The binder covers a patch of the Azospirillaceae host attachment protein where an alpha helix lies beside beta strands. Nonpolar side chains fill the middle of this surface, and charged and polar ones line its edges.

Target sequence: MNKRGTIWFVLADGGRTRILQRRSSDHRHFEVVIDEKSAEVQTPGHDLVSDRPGRSYESASPSRHAVDGKADPHEAAKLRFEVAIAELVNRAAAQGLFDTLVLVAPPRVLGDIRQALSAQARERLIVEEGKDLLGLPEQMLIKRLTSLLRR

Starting minibinder, 80 residues: MEKAEEKAKKLKKLAKKLAKESNSEKVKKFLEAVAEGLYRLDPGEFFDEQLDYIRDPDYNPKEQQIAMRLFFRIYNELLQ

This is the structural model for those sequences.
Amino acid sequence: MNKRGTIWFVLADGGRTRILQRRSSDHRHFEVVIDEKSAEVQTPGHDLVSDRPGRSYESASPSRHAVDGKADPHEAAKLRFEVAIAELVNRAAAQGLFDTLVLVAPPRVLGDIRQALSAQARERLIVEEGKDLLGLPEQMLIKRLTSLLRR
Amino acid sequence: MEKAEEKAKKLKKLAKKLAKESNSEKVKKFLEAVAEGLYRLDPGEFFDEQLDYIRDPDYNPKEQQIAMRLFFRIYNELLQ
């Protein structure tokens, strides 16, 4: 009720999310809704090439390298984290906690979250930015998020 | 099972911490109920009811954010 004209900015990269909110009438005040990391996803996925323990097992047991073709738990953890983000947004939309949604994430993450959004959340989604902005300093982040709204 | 109990203990501890930070008796009761009921609740249904409760006009916006952080942690760590 007191949050009329509330804008949510959902930032994610598959292993971390920040959700910021701002009233439409208060351009300078961003509040953090959540800032969460997935411990399971924080295992570096792009470092899998440098952390290949299966290579060391080939000399010990030939059967190990033959049976490790099953689904990657790291990718499963990423998807679960992304679904949790979407579900939070979906429930917040149903409860009227924001009127406008901005989604910022690398293209694959953005697509995964968008696919899991409810119709109610999608109706409020006005901007999608296919970039990972989680690493930006706060002042630069605020400027970038504000500029997305002028599109 | 042991992982689920460890997660429930972590969330109970988080709920107790957030309850101490809250200035709203409604939010404190919500967080204490979460902390007491982690073994017996359907977290999704329980949180939907508490989200409606938190929208109460006596509710401080920061208290809403506290409840949202708890909800996300429960959903991400217990329901998946």

The target's helix presents Ala84, Leu88, Arg91 and Gln95, and its strands present Trp8 and the stretch from Glu31 to Glu36. The binder faces them with its third and fourth helices. All structures, and all verdicts on whether binding rises, falls or holds, are computed rather than measured. Each design adds replacements to the best sequence so far, called the template.

## Design 1: positions 65 and 69

The Q65N, R69I variant is predicted to bind far more weakly than the template. The binder's Gln65 only brushes target Val32 and Val33, and its Arg69 grazes Ile34 and Glu36. The variant has no reliable docked structure, and these slight contacts do not explain so large a loss.

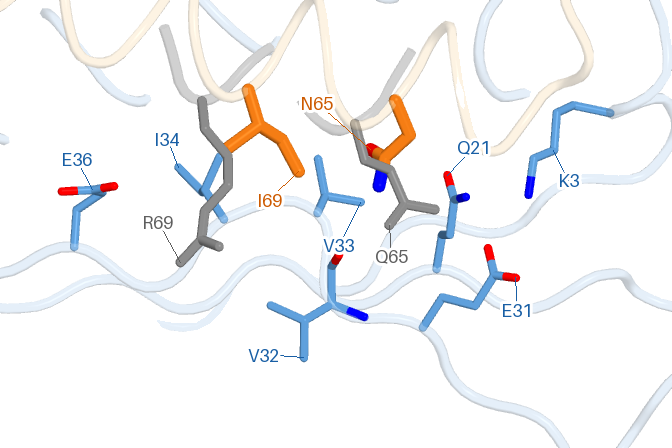
Q65N and R69I overlaid on the template's pose near target Glu31 to Ile34 and Glu36, with old side chains gray, new ones orange and target residues blue. The close-ups each come from a single predicted structure, whose polar contacts are dashed; the discussion ignores those that don't recur across predictions.

## Design 2: positions 51, 73 and 76

Grafting L51F, R73S and N76D onto the template loosens its predicted grip. In the template, Leu51 rests against target Gln95, Arg73 forms a salt bridge with Glu36, and Asn76 lies on Ala84. The variant's placement is uncertain. Serine cannot keep the salt bridge, and aspartate brings negative charge to a largely nonpolar spot, so either may contribute, as may the bulkier phenylalanine.

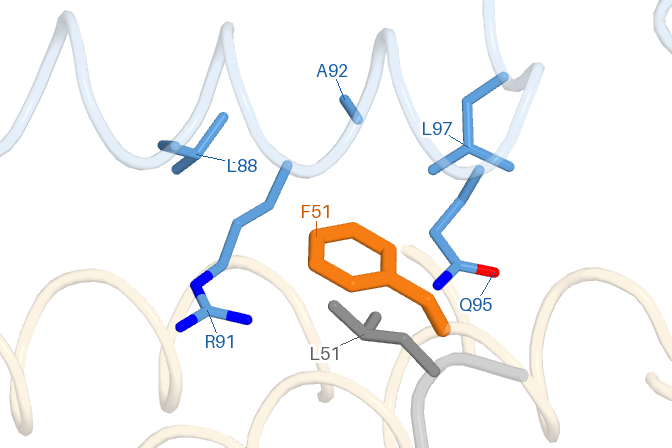
L51F beside target Leu88, Arg91, Ala92, Gln95 and Leu97.

## Design 3: positions 65 and 71

Carrying Q65W and F71N, the design is expected to be a weaker binder than the template. Binder Phe71 covers target Leu88 and Arg91, which a small polar asparagine would do poorly, while tryptophan adds bulk beside the strands. No dependable pose emerges to distinguish these explanations.

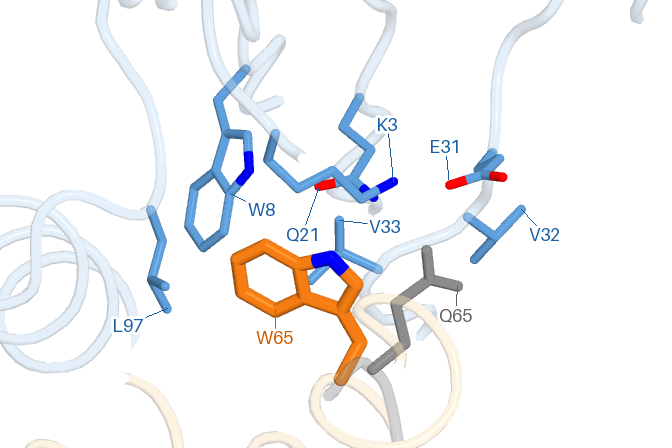
Q65W overlaid on the template's pose near target Trp8, Glu31, Val32 and Val33.

## Design 4: positions 65 and 72

With Q65R and F72N on the binder, predicted binding falls sharply. Binder Phe72 sits at the center of the interface, against target Ile34, Glu36, Phe81, Ala84, Ile85 and Leu88. The variant cannot be placed with confidence. Exchanging the ring for an amide probably leaves this mostly hydrophobic hollow unfilled, although Arg65 may share the blame.

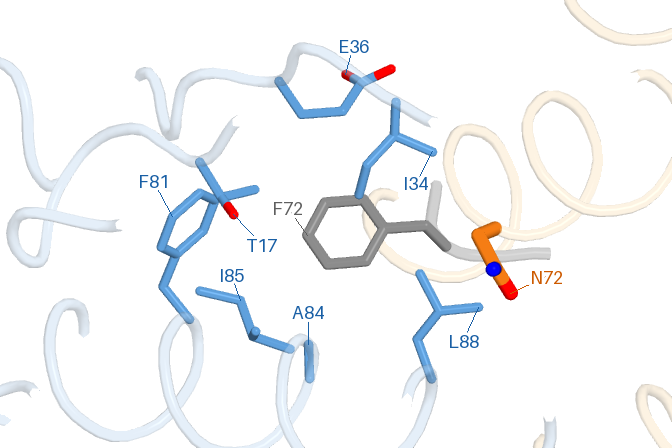
F72N overlaid on the template's pose among target Ile34, Phe81, Ala84, Ile85 and Leu88.

## Design 5: positions 48 and 69

The computed verdict on D48W with R69F is much worse binding. Binder Asp48 pairs with target Arg91, a salt bridge that tryptophan cannot make. Phe69 also removes a positive charge near target Glu36. Both changes could spoil the charge complementarity, but the modelled complex is too uncertain to show this.

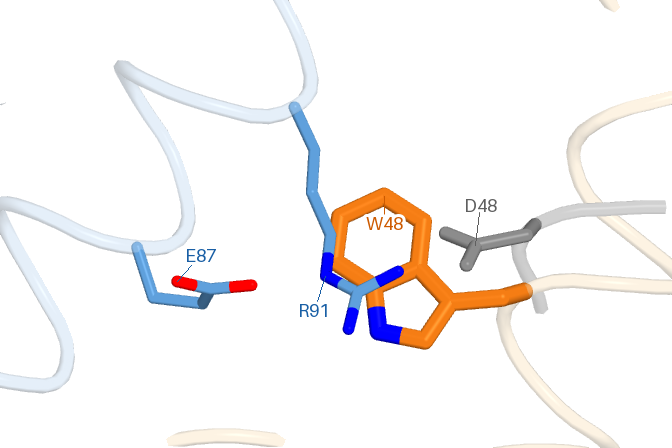
D48W overlaid on the template's pose beside target Glu87 and Arg91.

## Design 6: positions 52 and 55

What D52H and R55A do to predicted binding is essentially nothing. Binder Asp52 hardly reaches target Gln95, whereas Arg55 hydrogen-bonds to that residue's backbone and leans on Leu97. Neither new side chain keeps a steady contact. Elsewhere, binder Phe47 settles on target Arg91 and binder Pro61 on Glu31, perhaps making up the difference. The starting sequence remains the template.

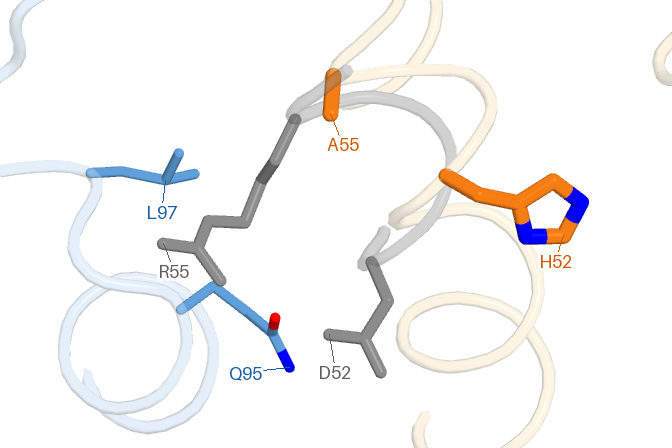
D52H and R55A near target Gln95 and Leu97.

## Design 7: positions 61 and 65

Grafting P61A and Q65L onto the template greatly loosens its modelled hold. Binder Pro61 has no lasting contact with the target and Gln65 only a glancing one, yet the variant lacks a credible pose. The contacts leave this loss unexplained.

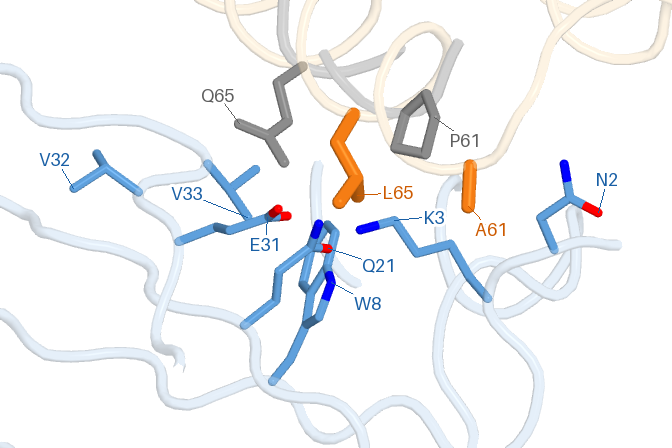
P61A and Q65L overlaid on the template's pose near target Gln21, Glu31, Val32 and Val33.

## Design 8: positions 4 and 52

Carrying A4F and D52E, the design is predicted to bind more strongly than the template. Binder position 4, in the first helix, has no steady target contact before or after, and Glu52 skims target Gln95 just as aspartate did. The differences lie elsewhere: binder Phe47 meets target Arg91, Pro61 meets Glu31, and Gln64 hydrogen-bonds to Gln21, while Phe71 leaves Leu88. The benefit therefore seems indirect and cannot be assigned to either replacement. This design becomes the template.

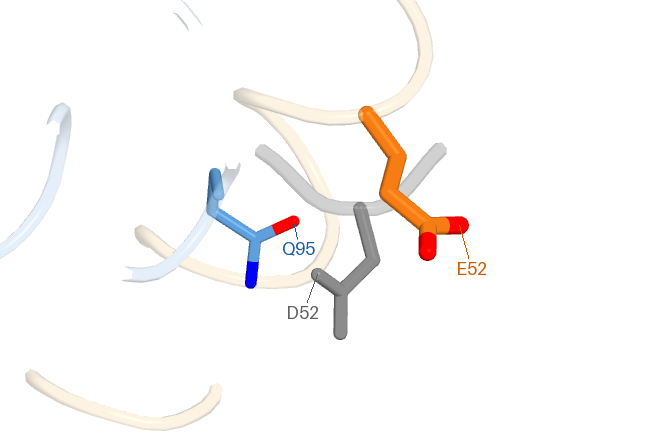
D52E beside target Gln95.

## Design 9: positions 65 and 76

With Q65N and N76L on the binder, predicted binding goes up. Binder Gln65, by now resting on target Val32, gives way to an asparagine that hydrogen-bonds to Glu31. Where Asn76 touched target Phe81 and Ala84, Leu76 also reaches Glu36, Ile85 and Leu88. Leucine plausibly suits this hollow because it buries nonpolar surface without stranding a polar group, a reading consistent with the poor showing of the Asp76 design.

The whole pose shifts. Binder Phe47 gains target Ala92, Arg69 gains Val32 and Phe72 gains Trp8. The contacts of binder Pro61 and Gln64 disappear, as does a salt bridge from binder Lys7 to target Glu40. Q65N also appeared in design 1, so its effect, or that of its partners, must be read in context. Both replacements enter the template.

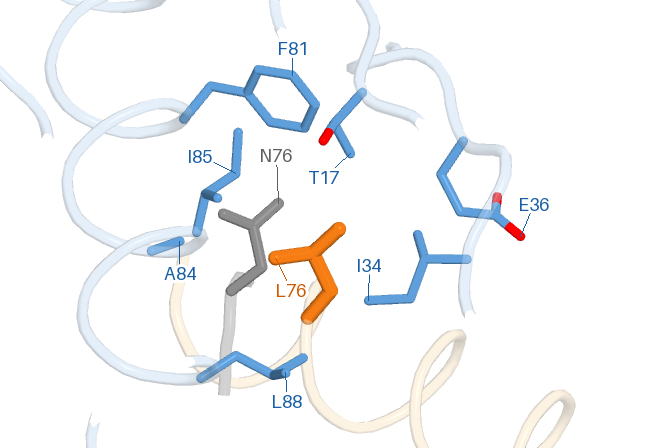
N76L among target Glu36, Phe81, Ala84, Ile85 and Leu88, with the old binder overlaid on the new pose.

## Design 10: positions 55 and 75

For R55A with Y75F, the computed verdict is a steep decline in binding. Binder Arg55 now hydrogen-bonds to both the backbone and side chain of target Gln95, and Tyr75 lies against Leu88 and Arg91. The variant has no trustworthy pose. R55A was tolerated in design 6, so the arginine may matter more in the shifted pose, or the loss of the tyrosine hydroxyl may be costly.

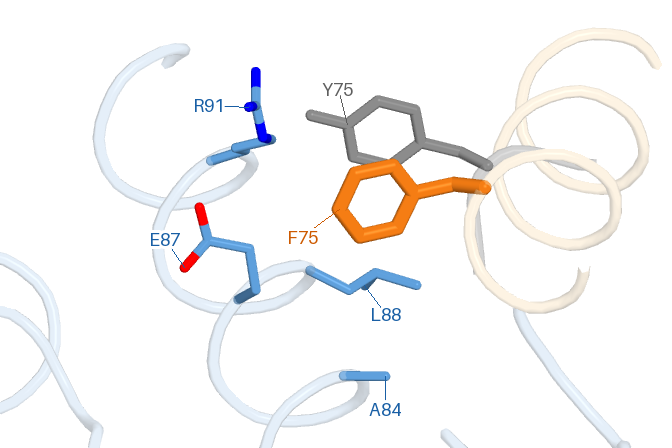
Y75F near target Ala84, Glu87, Leu88 and Arg91.

## Design 11: positions 55 and 72

The R55Y, F72G variant is expected to reduce binding greatly. Binder Tyr55 lies on target Leu97 but gives up the hydrogen bonds to Gln95. Phe72 covered target Trp8, Val33, Ile34 and Leu88, whereas glycine scarcely touches Ile34 and is also a poor helix former. Binder Phe47 loses target Ala92 and Gln95, and Leu76 loses Ile85. New contacts from binder Asn65 to the Val32 backbone and from Met68 to Val33 evidently cannot compensate.

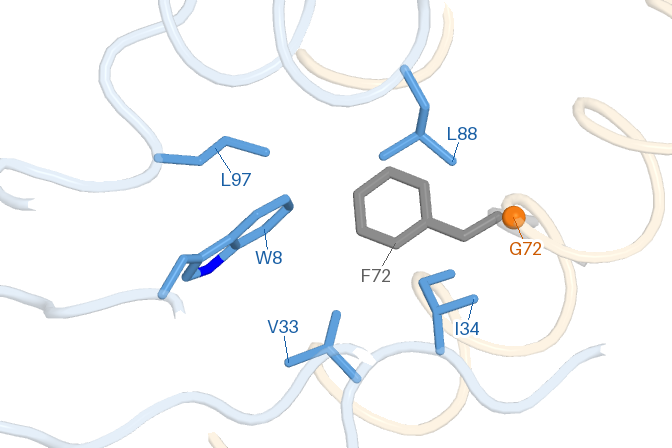
F72G facing target Trp8, Val33, Ile34, Leu88 and Leu97.

## Design 12: positions 22, 53 and 61

Grafting S22V, Y53R and P61S onto the template improves its predicted grip. None of these binder positions contacts the target steadily, before or after. Position 22 is in a loop, and 53 and 61 are in the third and fourth helices. An effect on the binder's own fold is possible, but the contacts do not account for the gain. All three replacements are carried forward.

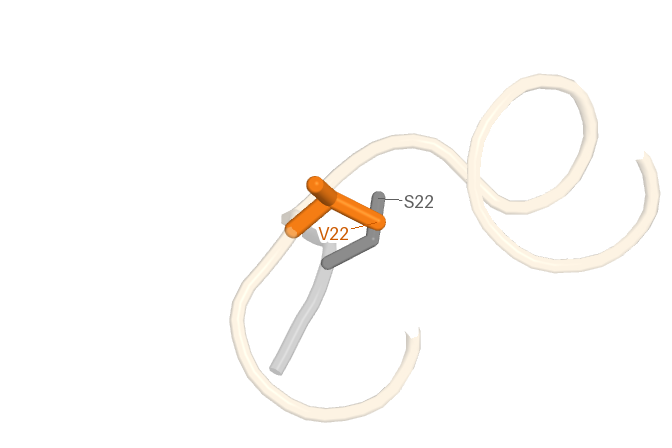
S22V, with no target residue close enough to be drawn.

## Design 13: positions 48, 72 and 77

Carrying D48M, F72M and E77Y, the design is probably a weaker binder than the template, by prediction. Binder Met48 still touches target Gln95 but lacks the aspartate's hydrogen bond to it and the salt bridge to Arg91. Met72 keeps target Val33, Ile34 and Leu88 but misses Trp8, and Tyr77 loses the glutamate's faint contact with Ala39.

Binder Tyr75 gains a hydrogen bond to target Arg91 and Leu76 reaches Ile34, but hydrogen bonds from the binder's Gly44 backbone to Arg91 and from Arg55 to Gln95 break. Hydrophobic side chains alone seem unable to replace this polar network.

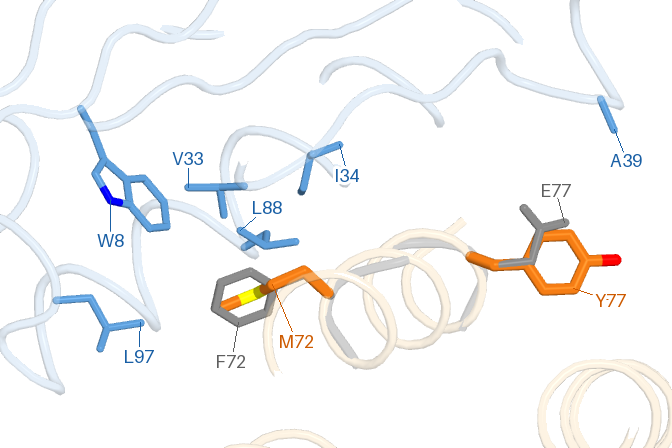
F72M and E77Y with target Trp8, Val33, Ile34, Ala39 and Leu88.

## Design 14: positions 51, 55 and 69

With L51R, R55L and R69E on the binder, computed binding drops steeply. In the template, Leu51 nestles against target Gln95 and Leu97, Arg55 bonds to Gln95, and Arg69 lies on Val32. No convincing pose is found. The variant puts a charge at a packing position, removes a hydrogen-bond donor and reverses a charge near the target's acidic strand, any of which could hurt.

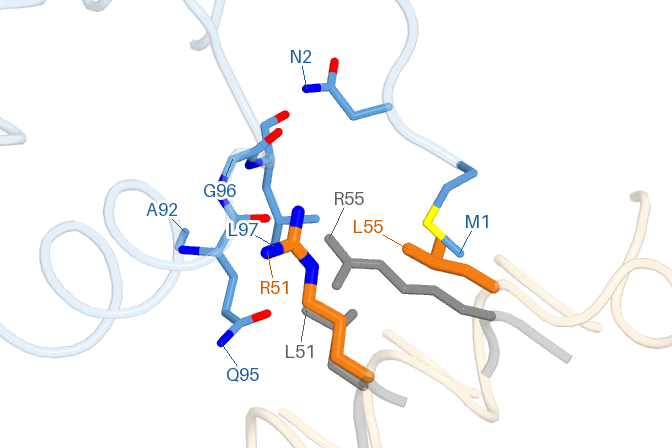
L51R and R55L overlaid on the template's pose near target Ala92, Gln95, Gly96 and Leu97.

## Design 15: positions 54 and 65

The verdict on I54V with N65T is worse predicted binding. Binder position 54 stays clear of steady target contact, and Thr65 only grazes target Glu31, as Asn65 does in the current template. Binder Met68 gains target Leu97, but Phe47 leaves Ala92, and the Gly44 to Arg91 and Arg55 to Gln95 hydrogen bonds are lost. These small replacements may alter how the third helix sits on the target.

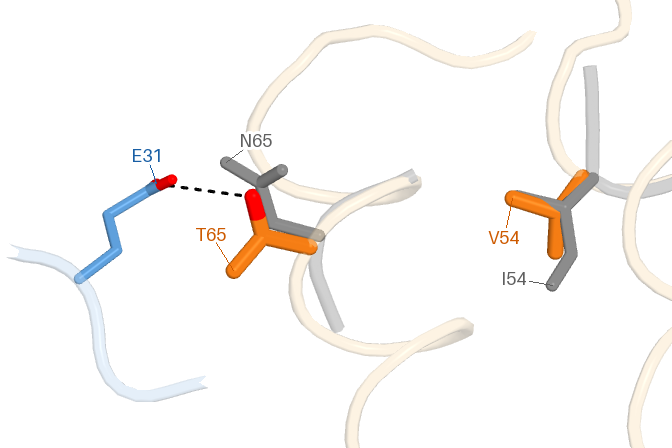
I54V and N65T, with target Glu31.

## Design 16: positions 47, 55 and 72

The F47Y, R55Y, F72L variant is predicted to weaken binding severely. Binder Phe47 lies across target Arg91, Ala92 and Gln95, where an added hydroxyl may fit badly. Tyr55 replaces the arginine bonded to Gln95, and Leu72 offers less surface than the ring covering Trp8, Val33, Ile34 and Leu88. The pose is unresolved, so the individual costs are unknown.

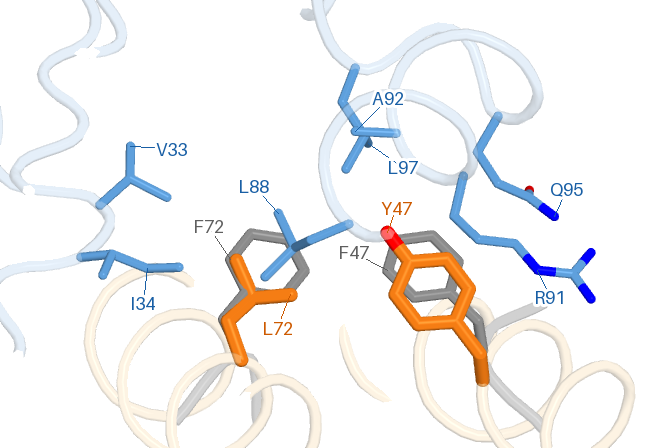
F47Y and F72L near target Val33, Ile34, Leu88, Arg91, Ala92 and Gln95.

## What the target asks of a binder

Design 12 is the best overall, with a confidently modelled interface and predicted binding far above that of the start. It carries A4F, S22V, D52E, Y53R, P61S, Q65N and N76L.

Final sequence: MEKFEEKAKKLKKLAKKLAKEVNSEKVKKFLEAVAEGLYRLDPGEFFDEQLERIRDPDYNSKEQNIAMRLFFRIYLELLQ

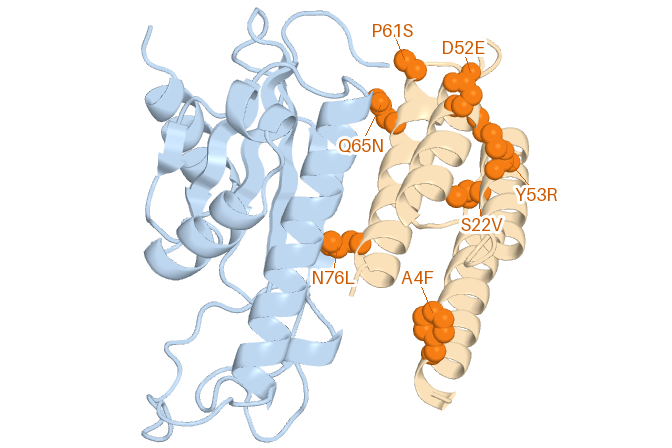
The final complex, with the target pale blue, the binder pale orange and side chains that differ from the start as orange spheres.

The predictions favor a hydrophobic center on the binder's fourth helix. Phe72 covers target Trp8, Val33, Ile34 and Leu88, while Leu76 fills the hollow by Phe81, Ala84 and Ile85, and Tyr75 and Leu79 add cover over Leu88. At the rim, binder Arg73 pairs with target Glu36, Arg69 lies on Val32, and Gln80 hydrogen-bonds to Ser38.

On the third helix, they favor nonpolar Phe47 and Leu51 against the target's Arg91 to Leu97 stretch, together with polar partners for its exposed groups: Asp48 and the Gly44 backbone for Arg91, and Asp48 and Arg55 for Gln95.

They disfavor smaller or polar side chains at binder position 72, an acid at 76, and loss of Asp48 or Arg69. Once the pose has shifted, every design lacking Arg55 also fares badly. Because replacements always come in combination, these preferences are inferences, and the gains at positions with little or no target contact suggest that the scaffold matters too.